# Mutational analysis of an antibody Fv against a YopX domain protein

The target is a YopX protein domain-containing protein from Bacteroidota, represented by this sequence: MEIFTPRKLKFKAWNQEEKLLMRLNSIDCNRGELFKKNHILLQFTGMLDKQEEEIYEMDILLKGNVKYLVRWDEVNTGWCYSLASVPENYKPLLAKEAAEFIRLKSYFED

The starting antibody Fv has these heavy-chain and light-chain variable domains: VH: QVQLQESGPGLVKPSQTLSLTCSFSGFSLRTDGLSVGWIRQPSGKGLEWLAYIRYDDDIYYNPSLKSRLTISKDTSKNQVSLKITSVTAADTAVYFCARFYDNYIDYWGQGTLVTVSS VL: DIQMTQSTSSLSASVGDRVTITCRASQRIDKVLAWYQQKPGKAVKLLIYYVDMLASGVPSRFSGSGSGTDYTLTISSLQQEDFATYFCQQRDKHRWTFGQGTKLEIK

This is the structural model for those sequences.
């Protein structure tokens, strides 16, 4: 008998007051909607980069000399990446492809 | 202000266990992407990575030394410790504690000399 | 395993000189490469990360370049405080390797 388990739910958060990216010890929930006061929640994509580092929402990824921003595609319902300057030209981010990038930092850590 | 400081025995006899402690401040090992680990430098030689323990509790060792190394942390004391068993003269080196951030090592301790001698 | 080689172990130069230090990887690496400065009695200092990004507080006379297997650290106008040993470093998954170091000495 095969048992299915839910995916791991993990977050980072950008603390808007302290200007720090951090791992949360707690997160608030209102009617199933997650939040943390004064923080921007950034979801784990479930994917690893080439160095086996976890990729989070709004991370900057490097391939060759080019930097890409990871975002949620609301239309096709999935993780995607694009140049930050040309967000309309995006591609789906798949696990096999993610393993060919290098995670640099979060967009907010600029 | 980020600081890391090593403490160790100074002198250890062959075949004994070398124990090192790193005390750090100015950051939490819970911060995403951070790890604390150890690097050594024998006199007049290059740097050799030994081990680190990550923010998510994963532990990694240098494969050539793995059978002799144990790294552990005490989060409540902001400490990371390394043990090296069955030491020989080849383990004589300056031992550095360092903060590993993603793909780089952004803060280093001053180093502590350990001499293995009869 | 990826090995990092700094073929020059010692380099003599004068204040004001332009100095280039090289590092070669045994196979192509991604641009996950850093440079460090080591002085006797002082903590090792990160200078450059991701090949060409200047670490906080590092003077602009330091720069990095390279791709594939060949990487360089350049000091555009050498200062008295720059006499030190310089290491390159790369990471391949959870393995960290360093070059042997290049000692920069007063000519």
């Amino acid at each position: 008998m095969e048992i299915f388990t839910p995916r791991k739910l993990k977050f980072k958060a950008w603390n808007q007051e302290e200007k720090l990216l951090m791992r949360l010890n707690s997160i608030d929930c209102n009617r199933g909607e997650l939040f943390k006061k004064n923080h921007i929640l950034l979801q784990f994509t479930g994917m690893l980069d080439k160095q086996e580092e976890e990729i989070y929402e709004m991370d900057i990824l490097l391939k060759g000399n080019v930097k890409y921003l990871v975002r949620w595609d609301e239309v096709n319902t999935g993780w995607c990446y694009s140049l930050a300057s040309v967000p309309e030209n995006y591609k789906p981010l798949l696990a096999k492809e993610a393993a060919e990038f290098i995670r640099l930092k979060s967009y907010f850590e600029d | 202000q980020v600081q890391l400081q090593e403490s160790g025995p100074g002198l250890v006899k062959p075949s004994q266990t070398l124990s090192l402690t790193c005390s750090f401040s100015g950051f939490s090992l819970r911060t995403d992407g951070l790890s604390v680990g150890w690097i050594r430098q024998p006199s007049g030689k290059g740097l050799e990575w030994l081990a680190y323990i990550r923010y998510d509790d994963d532990i990694y060792y240098n494969p050539s030394l793995k059978s002799r190394l144990t790294i552990s942390k005490d989060t409540s004391k902001n400490q990371v410790s390394l043990k090296i068993t069955s030491v020989t003269a080849a383990d004589t080196a300056v031992y550095f504690c360092a903060r590993f951030y993603d793909n780089y090592i952004d803060y280093w301790g001053q180093g502590t000399l350990v001499t293995v001698s009869s | 395993d990826i090995q990092m080689t700094q073929s020059t172990s010692s380099l003599s130069a004068s204040v004001g000189d332009r100095v280039t230090i090289t590092c070669r990887a045994s196979q192509r690496i991604d641009k996950v490469l850093a440079w460090y400065q080591q002085k006797p009695g002082k903590a090792v200092k990160l200078l450059i990360y991701y090949v060409d990004m200047l670490a906080s507080g590092v003077p602009s006379r330091f720069s990095g370049s390279g791709s594939g297997t060949d990487y360089t650290l350049t000091i555009s106008s050498l200062q008295q405080e720059d006499f030190a040993t310089y290491f390159c470093q790369q990471r391949d998954k959870h393995r960290w390797t360093f070059g042997q170091g290049t000692k920069l000495e007063i000519k």

The site combines strands and loops. The heavy chain initially meets charged target residues, including Lys12, Arg23, Glu53, Arg103 and Glu109, while the light chain covers the target's Lys50 to Glu53 loop and its hydrophobic Ile102 and Leu104. Numbering is sequential along each chain. All structures and binding effects described here are computed rather than measured.

## 1. Light-chain Val32 to Ser

The prediction for light-chain Val32 to Ser is that binding falls relative to the starting baseline. Valine rests against target Ile102, whereas the serine variant cannot be placed reliably. A small polar group probably covers this hydrophobic spot poorly.

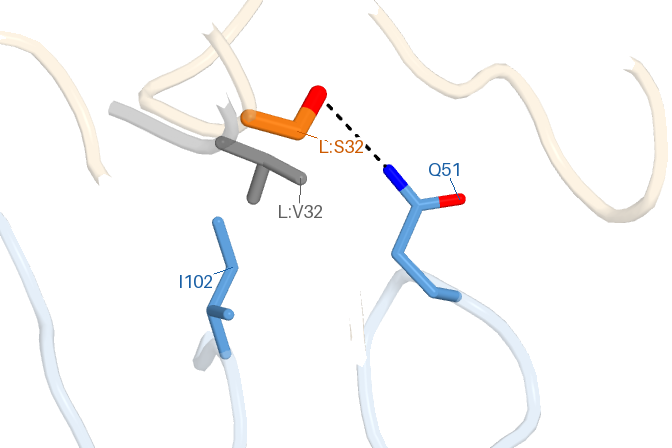
Light-chain Val32 to Ser, with the old side chain gray, the new one orange, and target Gln51 and Ile102 blue. Dashes in these pictures mark polar contacts in a single prediction; a bond that most other predictions lack is treated as absent in the text.

## 2. Heavy-chain Asn103 to Tyr

If tested, heavy-chain Asn103 to Tyr is expected to trail the baseline. The asparagine only grazes target Gln51, Ile102 and Arg103. A ring may be too bulky here, although the variant gives no dependable structure to confirm this.

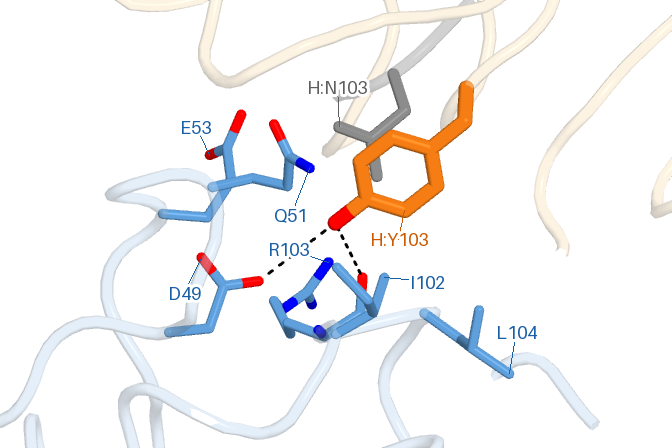
Heavy-chain Asn103 to Tyr near target Gln51, Ile102 and Arg103.

## 3. Heavy-chain Asp32 to Trp

Heavy-chain Asp32 to Trp produces a predicted gain in binding and enters the baseline. The aspartate forms a salt bridge with target Lys12 but lies near target Glu54, a like charge. Tryptophan spreads across target Lys12, Leu21, Met22, Arg23, Tyr56 and Arg103, and its backbone hydrogen-bonds to that of Leu21. Closer engagement of CDR-H1 with this strand plausibly explains the gain.

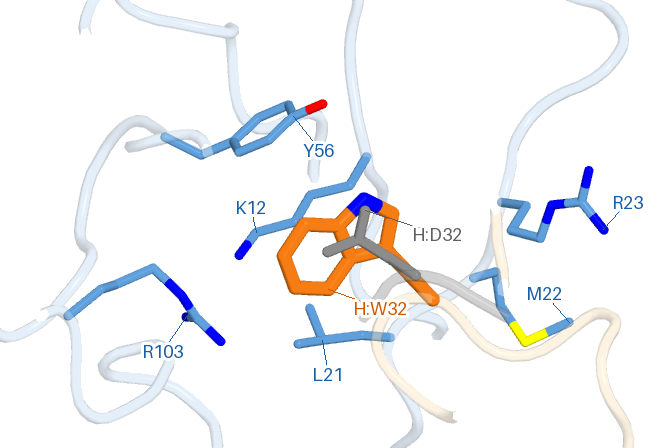
Heavy-chain Asp32 to Trp near target Lys12, Leu21, Tyr56 and Arg103.

## 4. Heavy-chain Asn103 to Leu and light-chain Arg91 to Leu

The variant combining heavy-chain Asn103 to Leu with light-chain Arg91 to Leu shows greatly reduced binding in the prediction. Its placement is uncertain, but leucine cannot reproduce the arginine's salt bridge to target Glu53. That loss may matter more than the asparagine's marginal contacts, though the two effects are not separated.

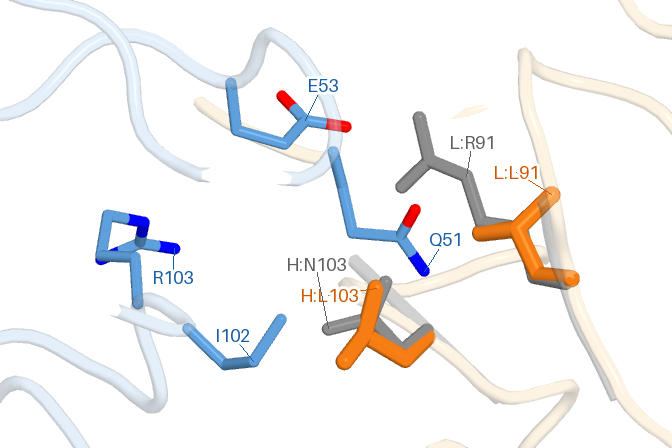
Heavy-chain Asn103 to Leu and light-chain Arg91 to Leu, overlaid on the baseline pose near target Gln51 and Glu53.

## 5. Heavy-chain Thr31 to Gln

There is reason to expect that heavy-chain Thr31 to Gln strengthens binding, and it is carried forward. Threonine scarcely reaches target Leu21 and Arg23, whereas glutamine lies against target Leu20 and Met22. Its greater length apparently gives access to this hydrophobic surface.

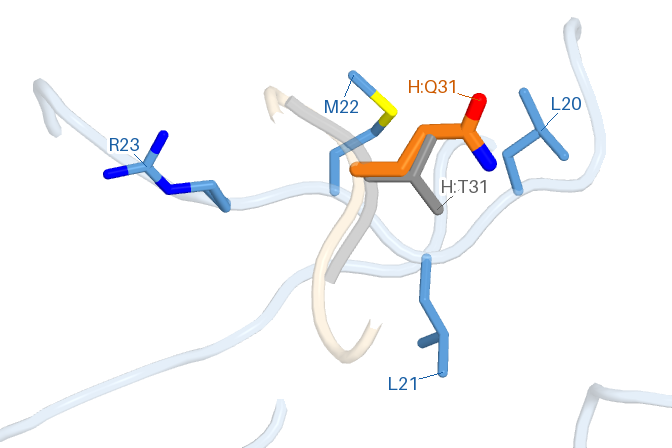
Heavy-chain Thr31 to Gln beside target Leu20 through Arg23.

## 6. Heavy-chain Arg30 to Phe and Trp32 to Asp

After heavy-chain Arg30 to Phe and Trp32 to Asp, predicted affinity is far lower. Phenylalanine meets target Arg23 and Asn25, but the arginine's backbone hydrogen bond to Arg23 disappears. Aspartate holds none of the tryptophan's contacts. Together, the mutations seem to loosen CDR-H1 from the target.

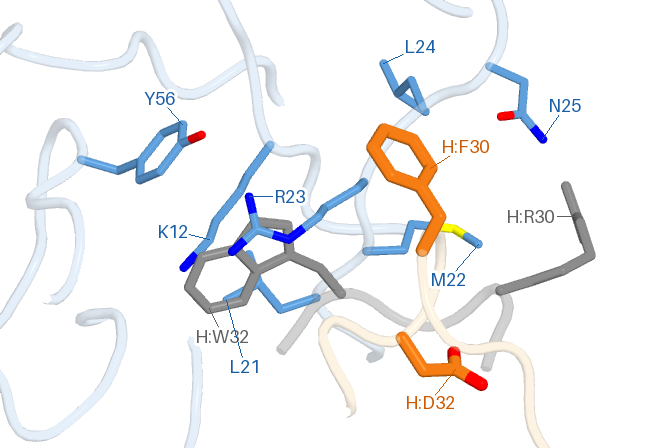
Heavy-chain Arg30 to Phe and Trp32 to Asp near target Lys12, Leu21, Arg23 and Asn25.

## 7. Heavy-chain Trp32 to Asp and Asp102 to Leu

For heavy-chain Trp32 to Asp with Asp102 to Leu, the prediction is that binding rises, and both join the baseline. Leucine trades a salt bridge with target Arg103 for packing against target Glu53, Arg103 and Leu104. Heavy-chain Asp32 now pairs with target Lys12 and Arg103 and preserves the backbone bond to target Leu21. Removing one aspartate may free Arg103 for the other, but neither mutation can be credited alone.

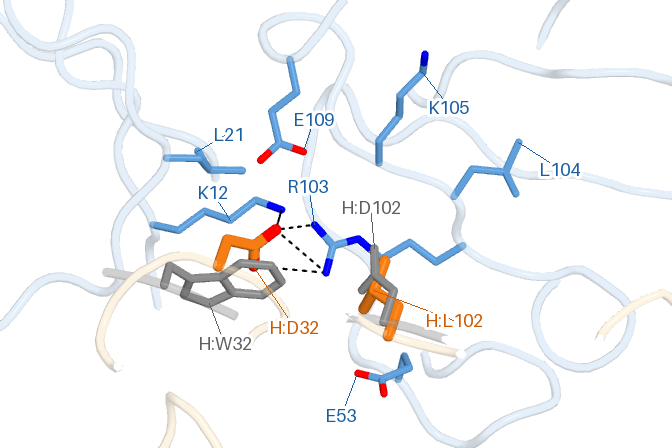
Heavy-chain Trp32 to Asp and Asp102 to Leu near target Lys12, Glu53, Arg103 and Leu104.

## 8. Heavy-chain Asp57 to Gln

Heavy-chain Asp57 to Gln is expected to come out about level with the baseline, which keeps aspartate. A salt bridge to target Arg23 is lost, and glutamine finds no lasting partner. A new hydrogen bond from heavy-chain Arg30 to the backbone of target Arg23 may compensate.

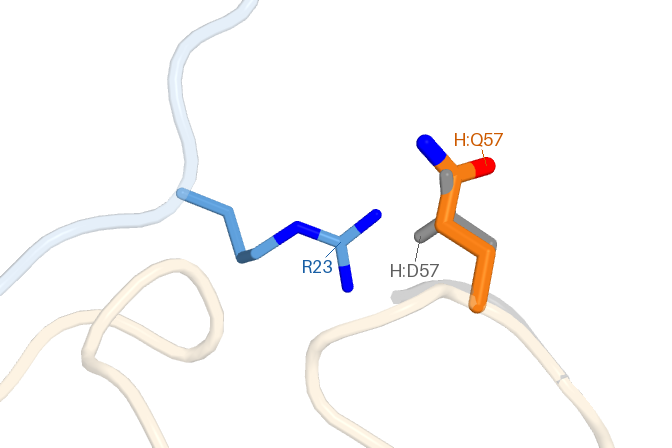
Heavy-chain Asp57 to Gln beside target Arg23.

## 9. Heavy-chain Asn103 to Tyr

Introduced into the current baseline, heavy-chain Asn103 to Tyr produces a computed loss in binding. Where asparagine makes only glancing contact, tyrosine presses against target Gln51, Glu53 and Ile102 and hydrogen-bonds to target Asp49 and the Arg103 backbone. These additions do not explain the loss, although heavy-chain Arg30 leaving target Met22 suggests a wider shift.

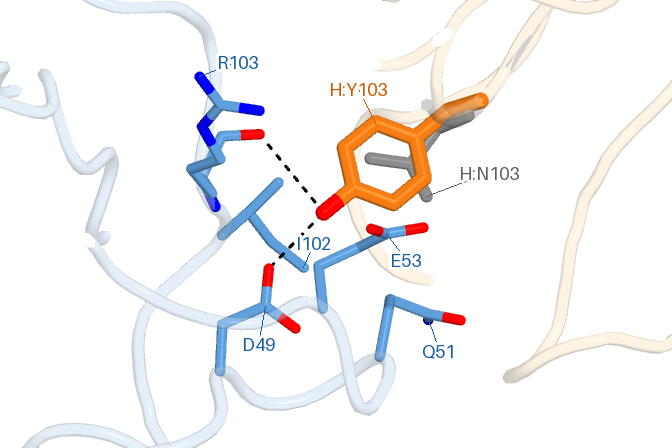
Heavy-chain Asn103 to Tyr near target Asp49, Gln51, Glu53 and Ile102.

## 10. Light-chain Lys93 to Asn

The light-chain Lys93 to Asn variant shows reduced modelled binding. Asparagine keeps the contacts with target Gln51 and Glu52 and adds a hydrogen bond to the latter, but loses the bond to the target Lys50 backbone. Lysine's reach and positive charge probably suit this partly acidic loop better.

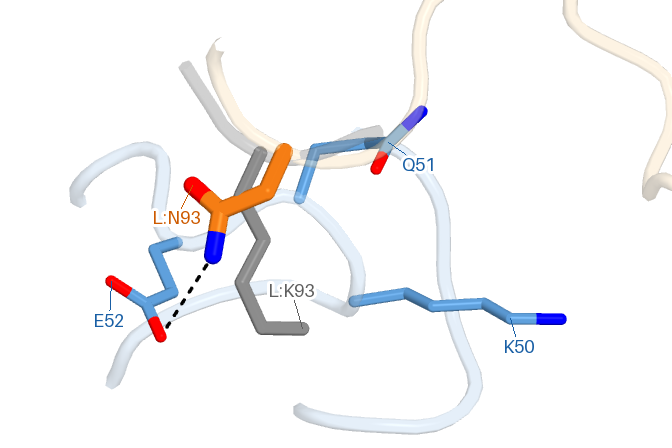
Light-chain Lys93 to Asn beside target Lys50, Gln51 and Glu52.

## 11. Heavy-chain Asn103 to Gln

Heavy-chain Asn103 to Gln is expected to weaken binding. One extra methylene turns faint contact with target Gln51 and Ile102 into packing. As with tyrosine, added contact brings no benefit, which may indicate limited room.

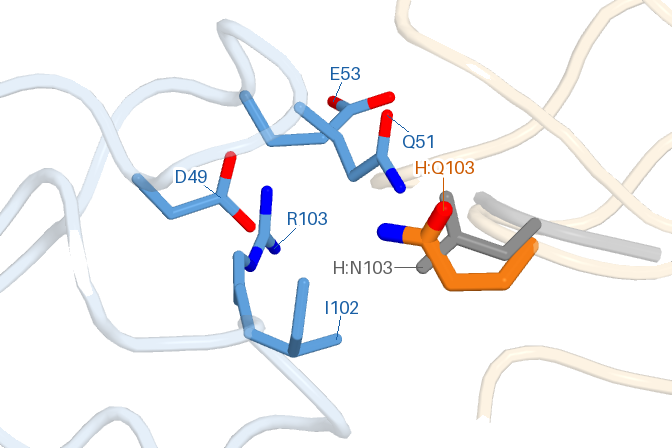
Heavy-chain Asn103 to Gln near target Gln51 and Ile102.

## 12. Heavy-chain Tyr101 to Ala

After heavy-chain Tyr101 to Ala, computed affinity is about the same, and the baseline retains tyrosine. The hydrogen bond to target Glu109 disappears, while heavy-chain Asn103 gains one to target Gln51. Either the tyrosine contributes little or the new bond offsets its removal.

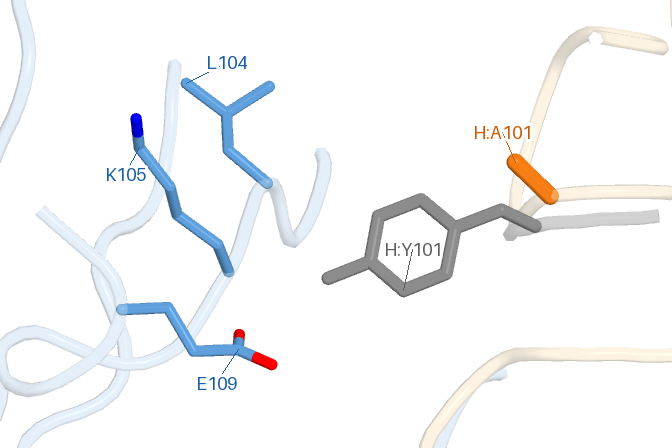
Heavy-chain Tyr101 to Ala near target Leu104, Lys105 and Glu109.

## 13. Heavy-chain Asn103 to Thr and light-chain Arg91 to His

The prediction for heavy-chain Asn103 to Thr with light-chain Arg91 to His is that binding falls. Threonine, like asparagine, merely brushes the target. Histidine hydrogen-bonds to target Gln51 but lacks the arginine's salt bridge to target Glu53, and light-chain Lys93 loses its bond to target Lys50. A poorer hold on this loop is plausible, though either mutation could contribute.

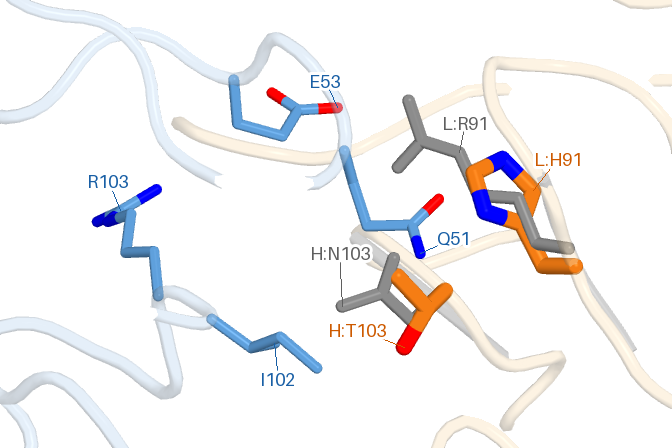
Heavy-chain Asn103 to Thr and light-chain Arg91 to His near target Gln51 and Glu53.

## 14. Heavy-chain Leu102 to Arg

If tested, heavy-chain Leu102 to Arg is predicted to finish behind the baseline. Leucine's packing against target Glu53, Arg103 and Leu104 gives way to contact with target Lys105, a bond to the Leu104 backbone and a salt bridge with target Glu109, which loses its bond to heavy-chain Tyr101. Lost packing and repulsion from nearby target Arg103 probably outweigh the additions.

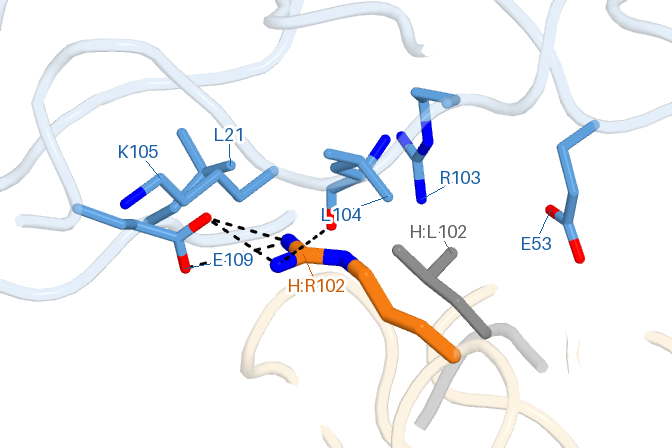
Heavy-chain Leu102 to Arg near target Arg103, Leu104, Lys105 and Glu109.

## 15. Heavy-chain Arg30 to Phe

Introduced alone, heavy-chain Arg30 to Phe produces a predicted gain in binding and is retained. Packing moves from target Met22 to target Arg23, whose backbone hydrogen bond survives. A neutral ring probably suits that arginine better than another positive charge does. This suggests that the loss in variant 6 arises from removing tryptophan while heavy-chain Asp102 is present.

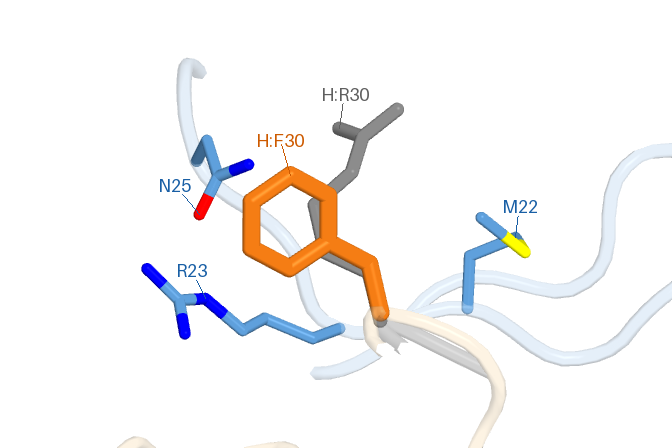
Heavy-chain Arg30 to Phe near target Met22, Arg23 and Asn25.

## 16. Heavy-chain Asp57 to Trp

The heavy-chain Asp57 to Trp variant shows reduced predicted binding. Tryptophan gives up the salt bridge to target Arg23 without making a stable contact, and heavy-chain Phe30 loses its packing there. Because glutamine is tolerated in an earlier baseline, bulk seems a likelier cause than lost charge alone.

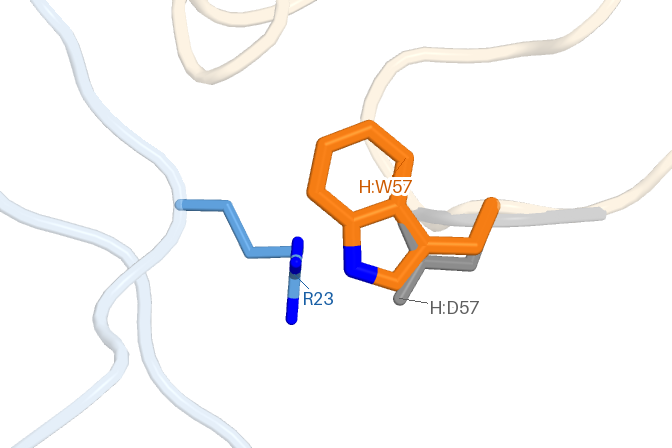
Heavy-chain Asp57 to Trp beside target Arg23.

## The resulting design and the target's preferences

The best design overall is variant 15: VH: QVQLQESGPGLVKPSQTLSLTCSFSGFSLFQDGLSVGWIRQPSGKGLEWLAYIRYDDDIYYNPSLKSRLTISKDTSKNQVSLKITSVTAADTAVYFCARFYLNYIDYWGQGTLVTVSS VL: DIQMTQSTSSLSASVGDRVTITCRASQRIDKVLAWYQQKPGKAVKLLIYYVDMLASGVPSRFSGSGSGTDYTLTISSLQQEDFATYFCQQRDKHRWTFGQGTKLEIK

It differs from the start by heavy-chain Arg30 to Phe, Thr31 to Gln and Asp102 to Leu. Its predicted binding is far better, and its interface is modelled with confidence.

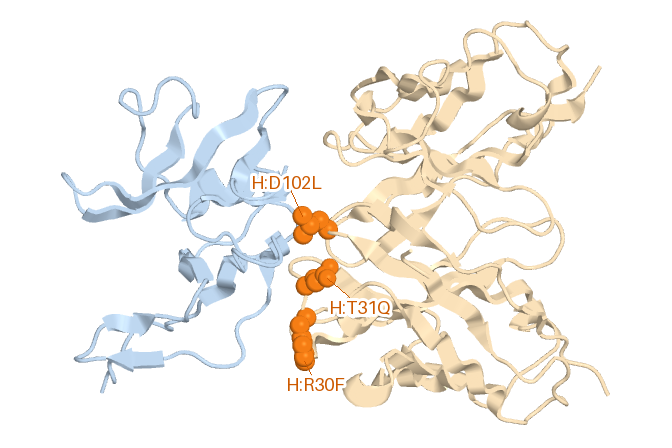
The final complex, with the target pale blue, the antibody pale orange and side chains that differ from the start as orange spheres.

Along target Leu20 to Arg23, the predictions favor backbone hydrogen bonding from CDR-H1, supported by an aromatic ring at heavy-chain position 30 and glutamine's reach at 31. Heavy-chain position 32 can supply either tryptophan's broad packing or, alongside hydrophobic heavy-chain Leu102, an aspartate that bridges target Lys12 and Arg103. In the light chain, they favor hydrophobic Val32 against target Ile102 and long, basic side chains at 91 and 93 against the target's Lys50 to Glu53 loop, although the evidence for 91 comes only from paired mutations.

Heavy-chain position 101 tolerates alanine, and 57 tolerates glutamine. The predictions argue against shortening the basic light-chain residues or placing serine at light-chain 32, and in the heavy chain against enlarging Asn103, adding positive charge at 102 or putting a bulky ring at 57.